Client: My target is a bacterial DUF503 domain-containing protein, possibly just one domain of it: MLLYLELKIFIRSSHSLKDKRQVVHSIKDRLKSRYNLSVSELNSDNKWQTATLGIAYVGQDGKDMERMKRNIEENIYLNGNAEILSVKEEIL

My starting binder is this nanobody: QVKLEESGGGLVQAGGSLRLSCAASGRPLSDYSMGWFRQTPGKERELVAAILRFGDDTHYADSVKGRFTISRDNAKSTVYLQMNSLKPEDTAVYYCAALDRGRNWGYWGPGTQVTVSS

How does it sit?

Consultant: It has no reliably predicted placement on the target. Every structure and outcome here is computed, with no measured affinity behind it. Numbering runs sequentially along each chain, without an antibody scheme, and each design is compared with the template, the best design so far.

Client: What do F54→Y in CDR2 and R101→G in CDR3 do?

Consultant: They are far superior by the score, and this becomes the template. The binder now has a defined pose. Its Y54 lies against the target's R67, R70 and N71, with a backbone hydrogen bond to N71, while G101 grazes the target's R70 and E74. Removing a bulky positive side chain near R70 may let the loop settle, though neither mutation is tested alone.

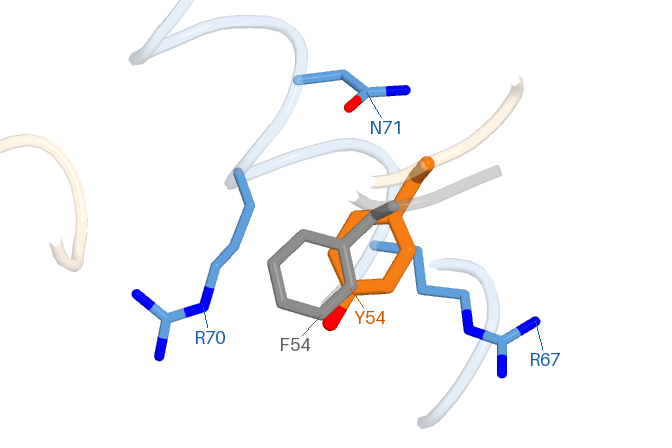
F54→Y beside the target's R67, R70 and N71, with the old side chain gray, the new one orange and target residues blue. The close-ups each come from a single predicted structure, whose polar contacts are dashed; only those that persist from model to model count as bonds in the text.

Client: And M34→I in CDR1 with D100→Y in CDR3?

Consultant: That pair is expected to hurt. Neither position holds a steady target contact before or after, yet the binder's Y54 loses its hydrogen bond to N71. Any effect is presumably indirect.

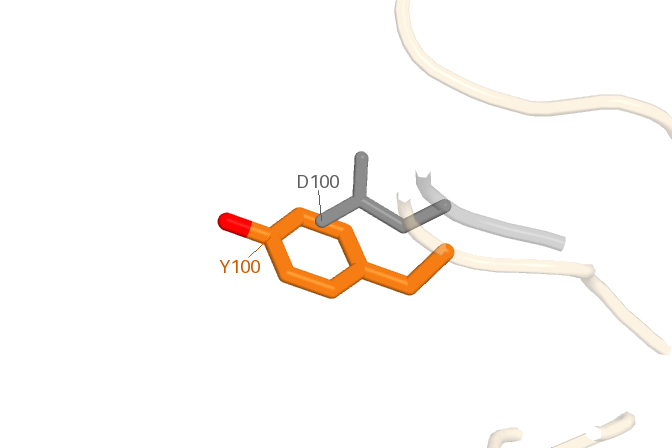
D100→Y, with no target residue near enough to draw.

Client: What about R53→D in CDR2 and N104→V in CDR3?

Consultant: Predicted binding is weaker. The binder's R53 forms a salt bridge with the target's E74 but sits near the positive R70. Aspartate reverses this, pairing with R67 and R70 and hydrogen bonding to N71, but facing the negative E74. The binder also loses the packing of N104 on Y77 and of Y54 on R67 and R70, which may outweigh its new contacts.

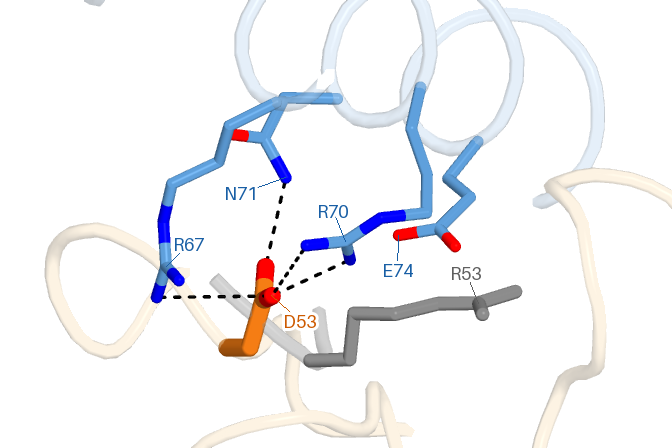
R53→D among the target's R67, R70, N71 and E74.

Client: Suppose the charge stays, with R53→K, plus G102→K in CDR3?

Consultant: The design is inferior by the score. K53 only brushes the target's E74, without the salt bridge, and K102 loses glycine's light contact with E73, E74 and Y77. Despite some new packing elsewhere, the binder's T58 gives up its backbone hydrogen bond to the target's R34.

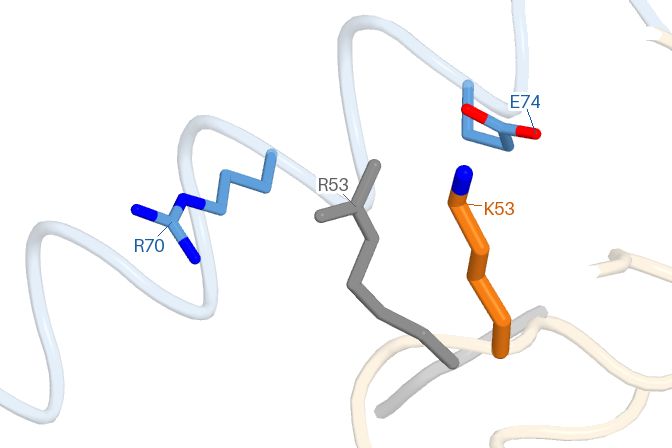
R53→K near the target's R70 and E74.

Client: How do L52→Y in CDR2 and G101→Q fare?

Consultant: They are computed to be strongly unfavorable, leaving no dependable pose. In the template, L52 rests on the target's L78 and G101 lies close to R70 and E74. Both replacements are larger, so crowding is plausible.

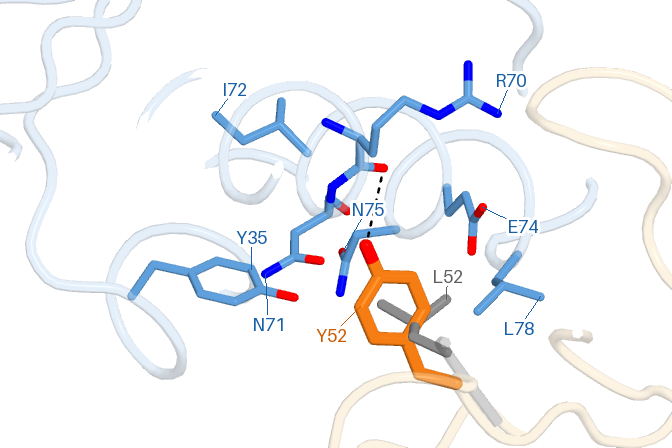
L52→Y with target residues including N71, E74, N75 and L78.

Client: Take D57→N and H59→S, both in CDR2.

Consultant: Predicted binding is much weaker. N57 keeps the hydrogen bond to the target's Y35, but its packing shifts from Y35 to R34. S59 still touches L78 but lacks histidine's hydrogen bond to that residue's backbone, and Y54 loses its bond to N71. Those polar losses may contribute.

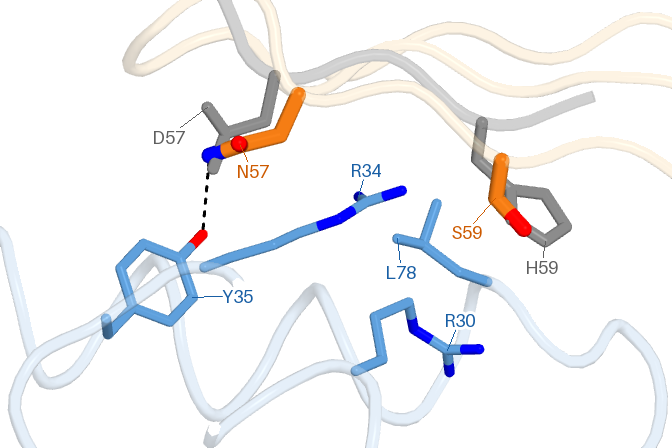
D57→N and H59→S beside the target's R30, R34, Y35 and L78.

Client: What of S33→D in CDR1 with L99→F in CDR3?

Consultant: These are predicted to be very harmful, and the placement becomes uncertain. The binder's S33 hydrogen bonds to the target's E74, where an aspartate would put one negative charge against another. L99 nestles against E74 and Y77, and a ring may fit poorly there.

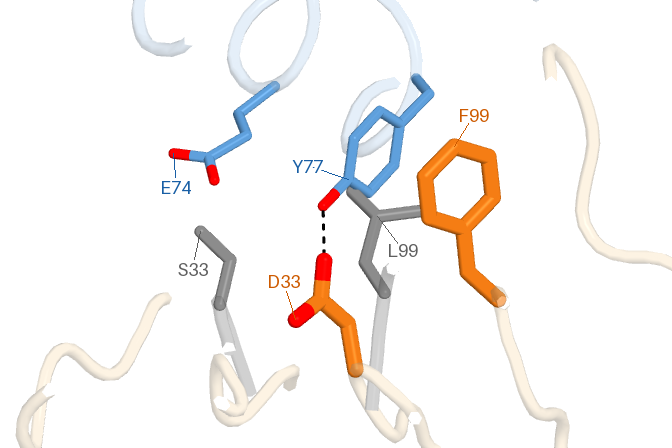
L99→F and S33→D by the target's E74 and Y77.

Client: And T58→Y in CDR2 with L99→H?

Consultant: The result is far inferior by the score, with no trustworthy pose. T58 binds the target's R34 through its backbone, so that contact does not explain a side-chain preference. Histidine at 99 puts a polar ring in place of the leucine packed against E74 and Y77.

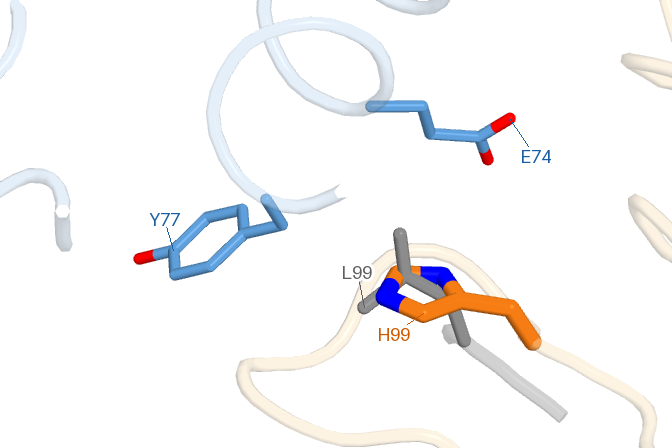
L99→H next to the target's E74 and Y77.

Client: What happens with L52→I, Y54→V and L99→I?

Consultant: They are expected to hurt badly, and no convincing pose emerges. Valine cannot match tyrosine's reach across the target's R67, R70 and N71. The isoleucines remain hydrophobic but branch closer to the backbone, so shape may matter against L78 and Y77, though the three effects cannot be separated.

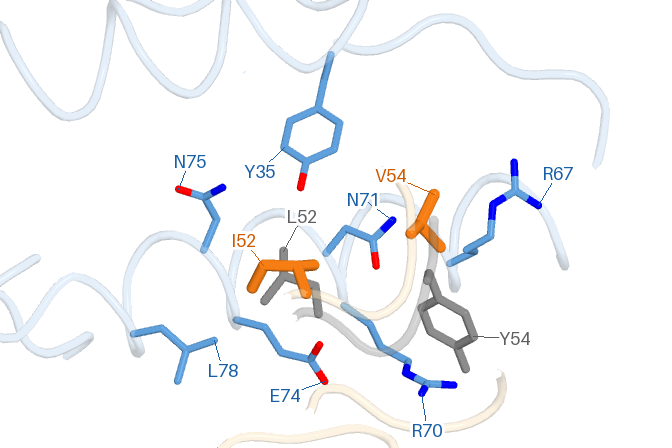
L52→I and Y54→V with target residues including R67, R70, N71 and L78.

Client: How about L52→F with G101→E?

Consultant: Predicted binding is far weaker, again without a settled pose. Phenylalanine may be too large for leucine's place on the target's L78, and glutamate adds bulk and negative charge where glycine skims E74.

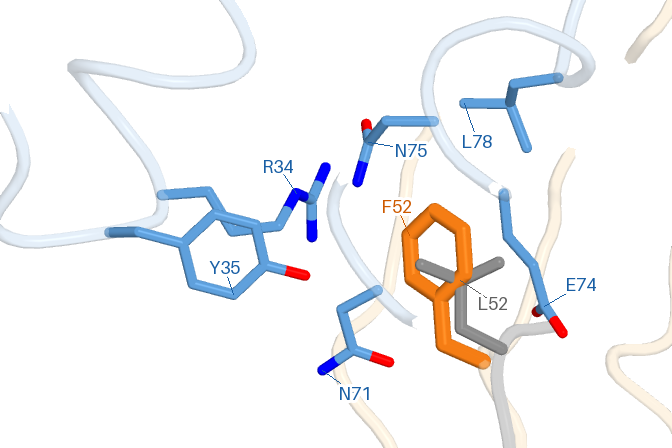
L52→F with target residues including Y35, N75 and L78.

Client: What do R103→W and N104→G do in CDR3?

Consultant: They are predicted to be helpful, and both join the template. W103 only grazes the target's Y77, as arginine does, and position 104 goes from packing on Y77 to a light touch. The gains lie elsewhere: the binder's G102 makes a backbone hydrogen bond to E73 and D57 packs on R34, although Y54 loses its bond to N71. I infer that the loop sits more comfortably.

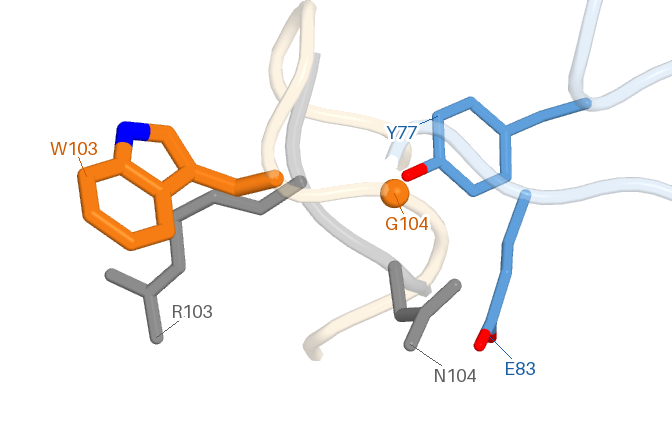
R103→W and N104→G near the target's Y77 and E83.

Client: And R53→A with G101→P?

Consultant: The pair is computed to be unfavorable. Alanine gives up the salt bridge to the target's E74. Proline packs on R70 and E74 but loses the backbone hydrogen bond that G101 now makes to E74, and it has no amide hydrogen to donate. The neighboring G102 also loses its bonds to E73 and Y77.

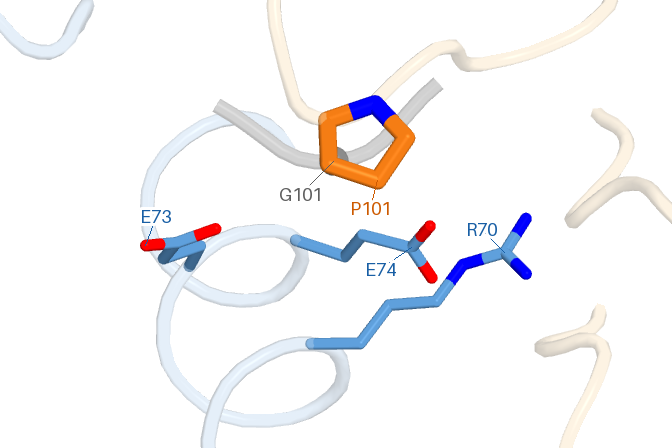
G101→P beside the target's R70, E73 and E74.

Client: What about D56→G in CDR2 with D100→Y?

Consultant: This design is superior by the score and becomes the template. Position 56 has no lasting target contact either way. D100 only brushes the target's E74, whereas Y100 packs on R70, a suitable partner for an aromatic ring. Y54 regains its bond to N71, though the R53 salt bridge and the packing of L52 and D57 are lost. The same tyrosine makes no steady contact alongside M34→I in the earlier template, so context appears to matter.

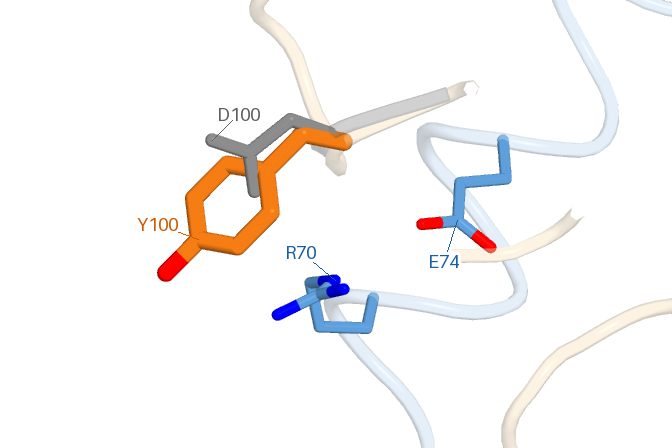
D100→Y by the target's R70 and E74.

Client: How do R53→N, H59→N and G102→R fare together?

Consultant: Predicted binding is stronger, so all three are carried forward. N53 removes a positive charge near the target's R70, and N59 hydrogen bonds to R34 while still touching L78. R102 keeps the backbone bonds to E73 and Y77, packs on E73 and V87, and forms salt bridges with E73 and E89. Those acids plausibly offset the nearby positive K69. The binder's L52 and D57 also recover their packing.

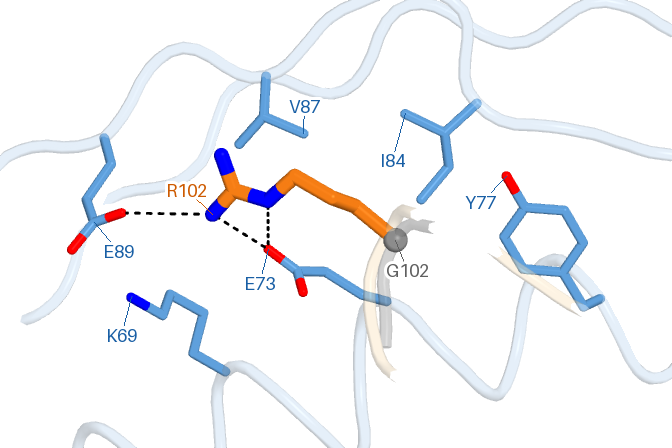
G102→R among target residues including K69, E73, V87 and E89.

Client: What of Y100→H with G101→N?

Consultant: They are predicted to be very harmful. H100 loses hold of the target's R70, and N101 trades the backbone bond to E74 for glancing contacts. Backbone bonds from Y54 to N71 and from R102 to E73 also disappear, suggesting that the loops have shifted.

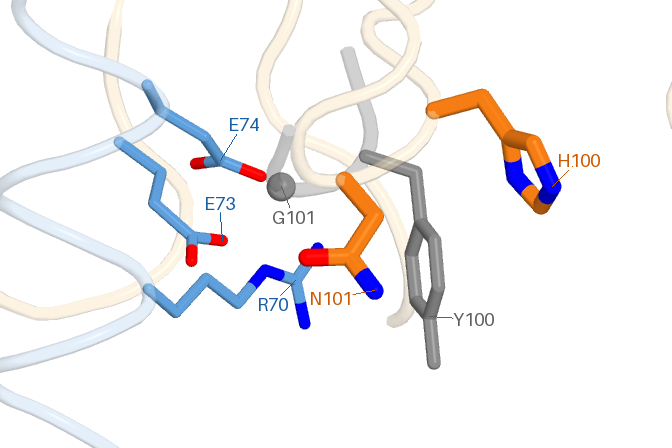
G101→N and Y100→H near the target's R70, E73 and E74.

Client: And Y100→H with R102→G?

Consultant: That is expected to hurt. Here H100 still packs on the target's R70, and G102 keeps the backbone bonds to E73 and Y77. Arginine's salt bridges to E73 and E89 and its packing on E73 and V87 vanish, which is the likelier cause, although histidine may contribute.

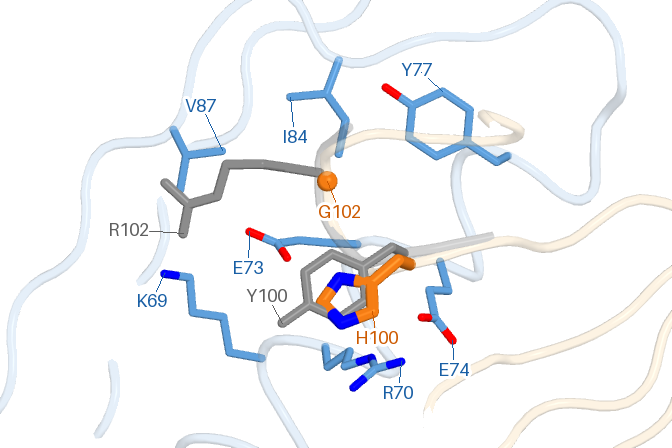
R102→G and Y100→H with target residues including R70, E73, Y77 and V87.

Client: Take Y54→S and G101→A, with W105→G in CDR3.

Consultant: The combination is computed to be highly unfavorable, with no reliable placement. It strips away the Y54 ring lying on the target's R67 and R70, and the tryptophan that packs on Y77 and hydrogen bonds to its backbone. Alanine also adds a methyl where G101 bonds to E74.

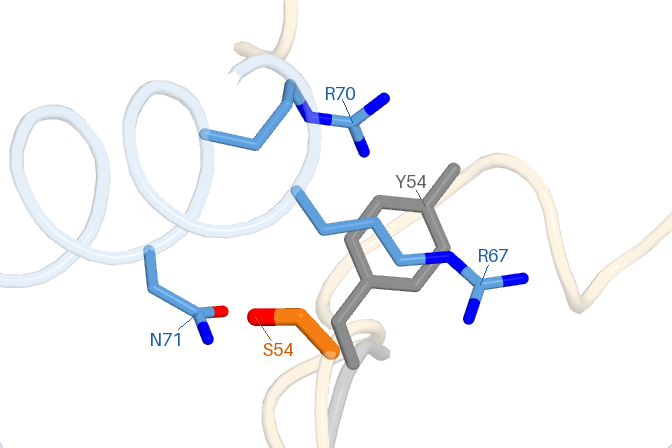
Y54→S laid onto the template's pose, beside the target's R67, R70 and N71.

Client: What about L52→R with L99→F?

Consultant: It is far inferior by the score, and the pose is unresolved. Arginine brings a charge to the hydrophobic contact with the target's L78, while phenylalanine again replaces the leucine against E74 and Y77. Either could disturb the fit.

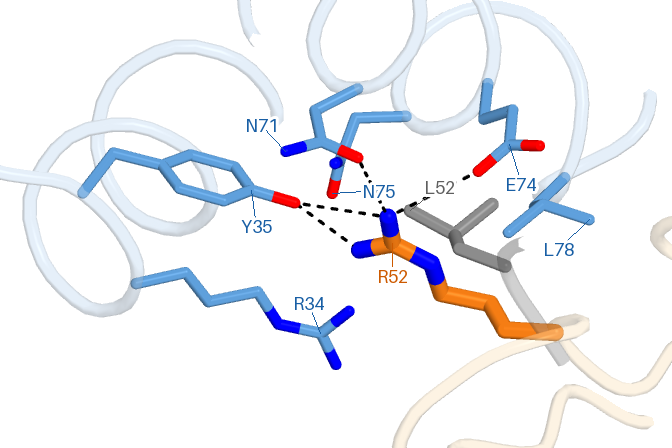
L52→R with target residues including R34, Y35, E74 and L78.

Client: And L52→S with Y54→R?

Consultant: Predicted binding is much weaker. Serine loses leucine's contact with the target's L78, and R54 sets a positive charge near R67 in place of tyrosine's packing. The binder's D57 also loses its hydrogen bond to Y35, and N59 its contact with L78.

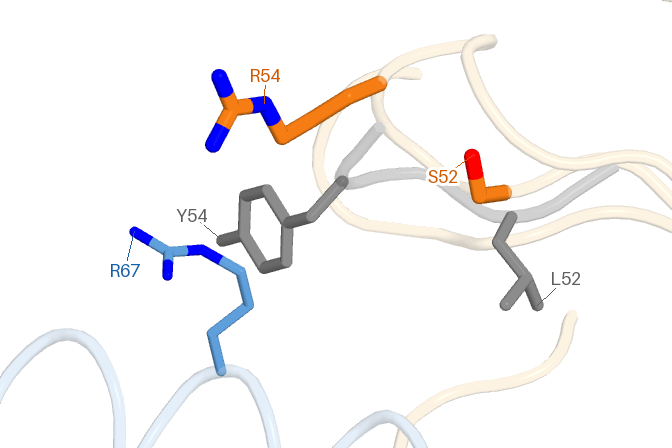
Y54→R and L52→S with the target's R67, the template laid onto the new pose.

Client: Which design is best overall?

Consultant: The one combining R53→N, F54→Y, D56→G, H59→N, D100→Y, R101→G, G102→R, R103→W and N104→G. It is far superior to the start by the score, and its interface is predicted with confidence: QVKLEESGGGLVQAGGSLRLSCAASGRPLSDYSMGWFRQTPGKERELVAAILNYGGDTNYADSVKGRFTISRDNAKSTVYLQMNSLKPEDTAVYYCAALYGRWGWGYWGPGTQVTVSS

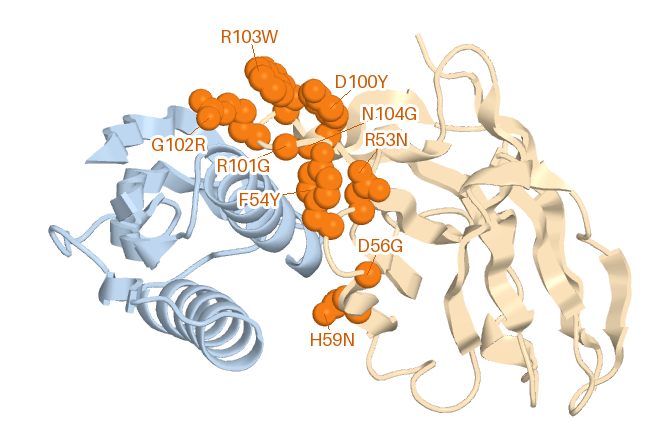
The final complex, target pale blue and binder pale orange, with side chains that differ from the start as orange spheres.

Client: So what does this target want from a binder?

Consultant: The predictions favor covering its helical face from R67 to L78, along with R34 and Y35. On the binder, they favor tyrosines at 54 and 100 against the target's arginines, leucines at 47 and 52 against L78, and L99 and W105 against Y77. Glycine at 101 lets the backbone approach E74, and arginine at 102 reaches E73 and E89. Small polar side chains supply hydrogen bonds, from S33 to E74, D57 to Y35 and N59 to R34, while the backbones of D31 and T58 bond to R70 and R34.

The predictions argue against reshaping the leucines at 52 and 99, adding any side chain at 101, removing the ring at 54, or placing like charges against E74 or R67 without compensating partners. Since the mutations always come in groups, each single-position preference remains an inference.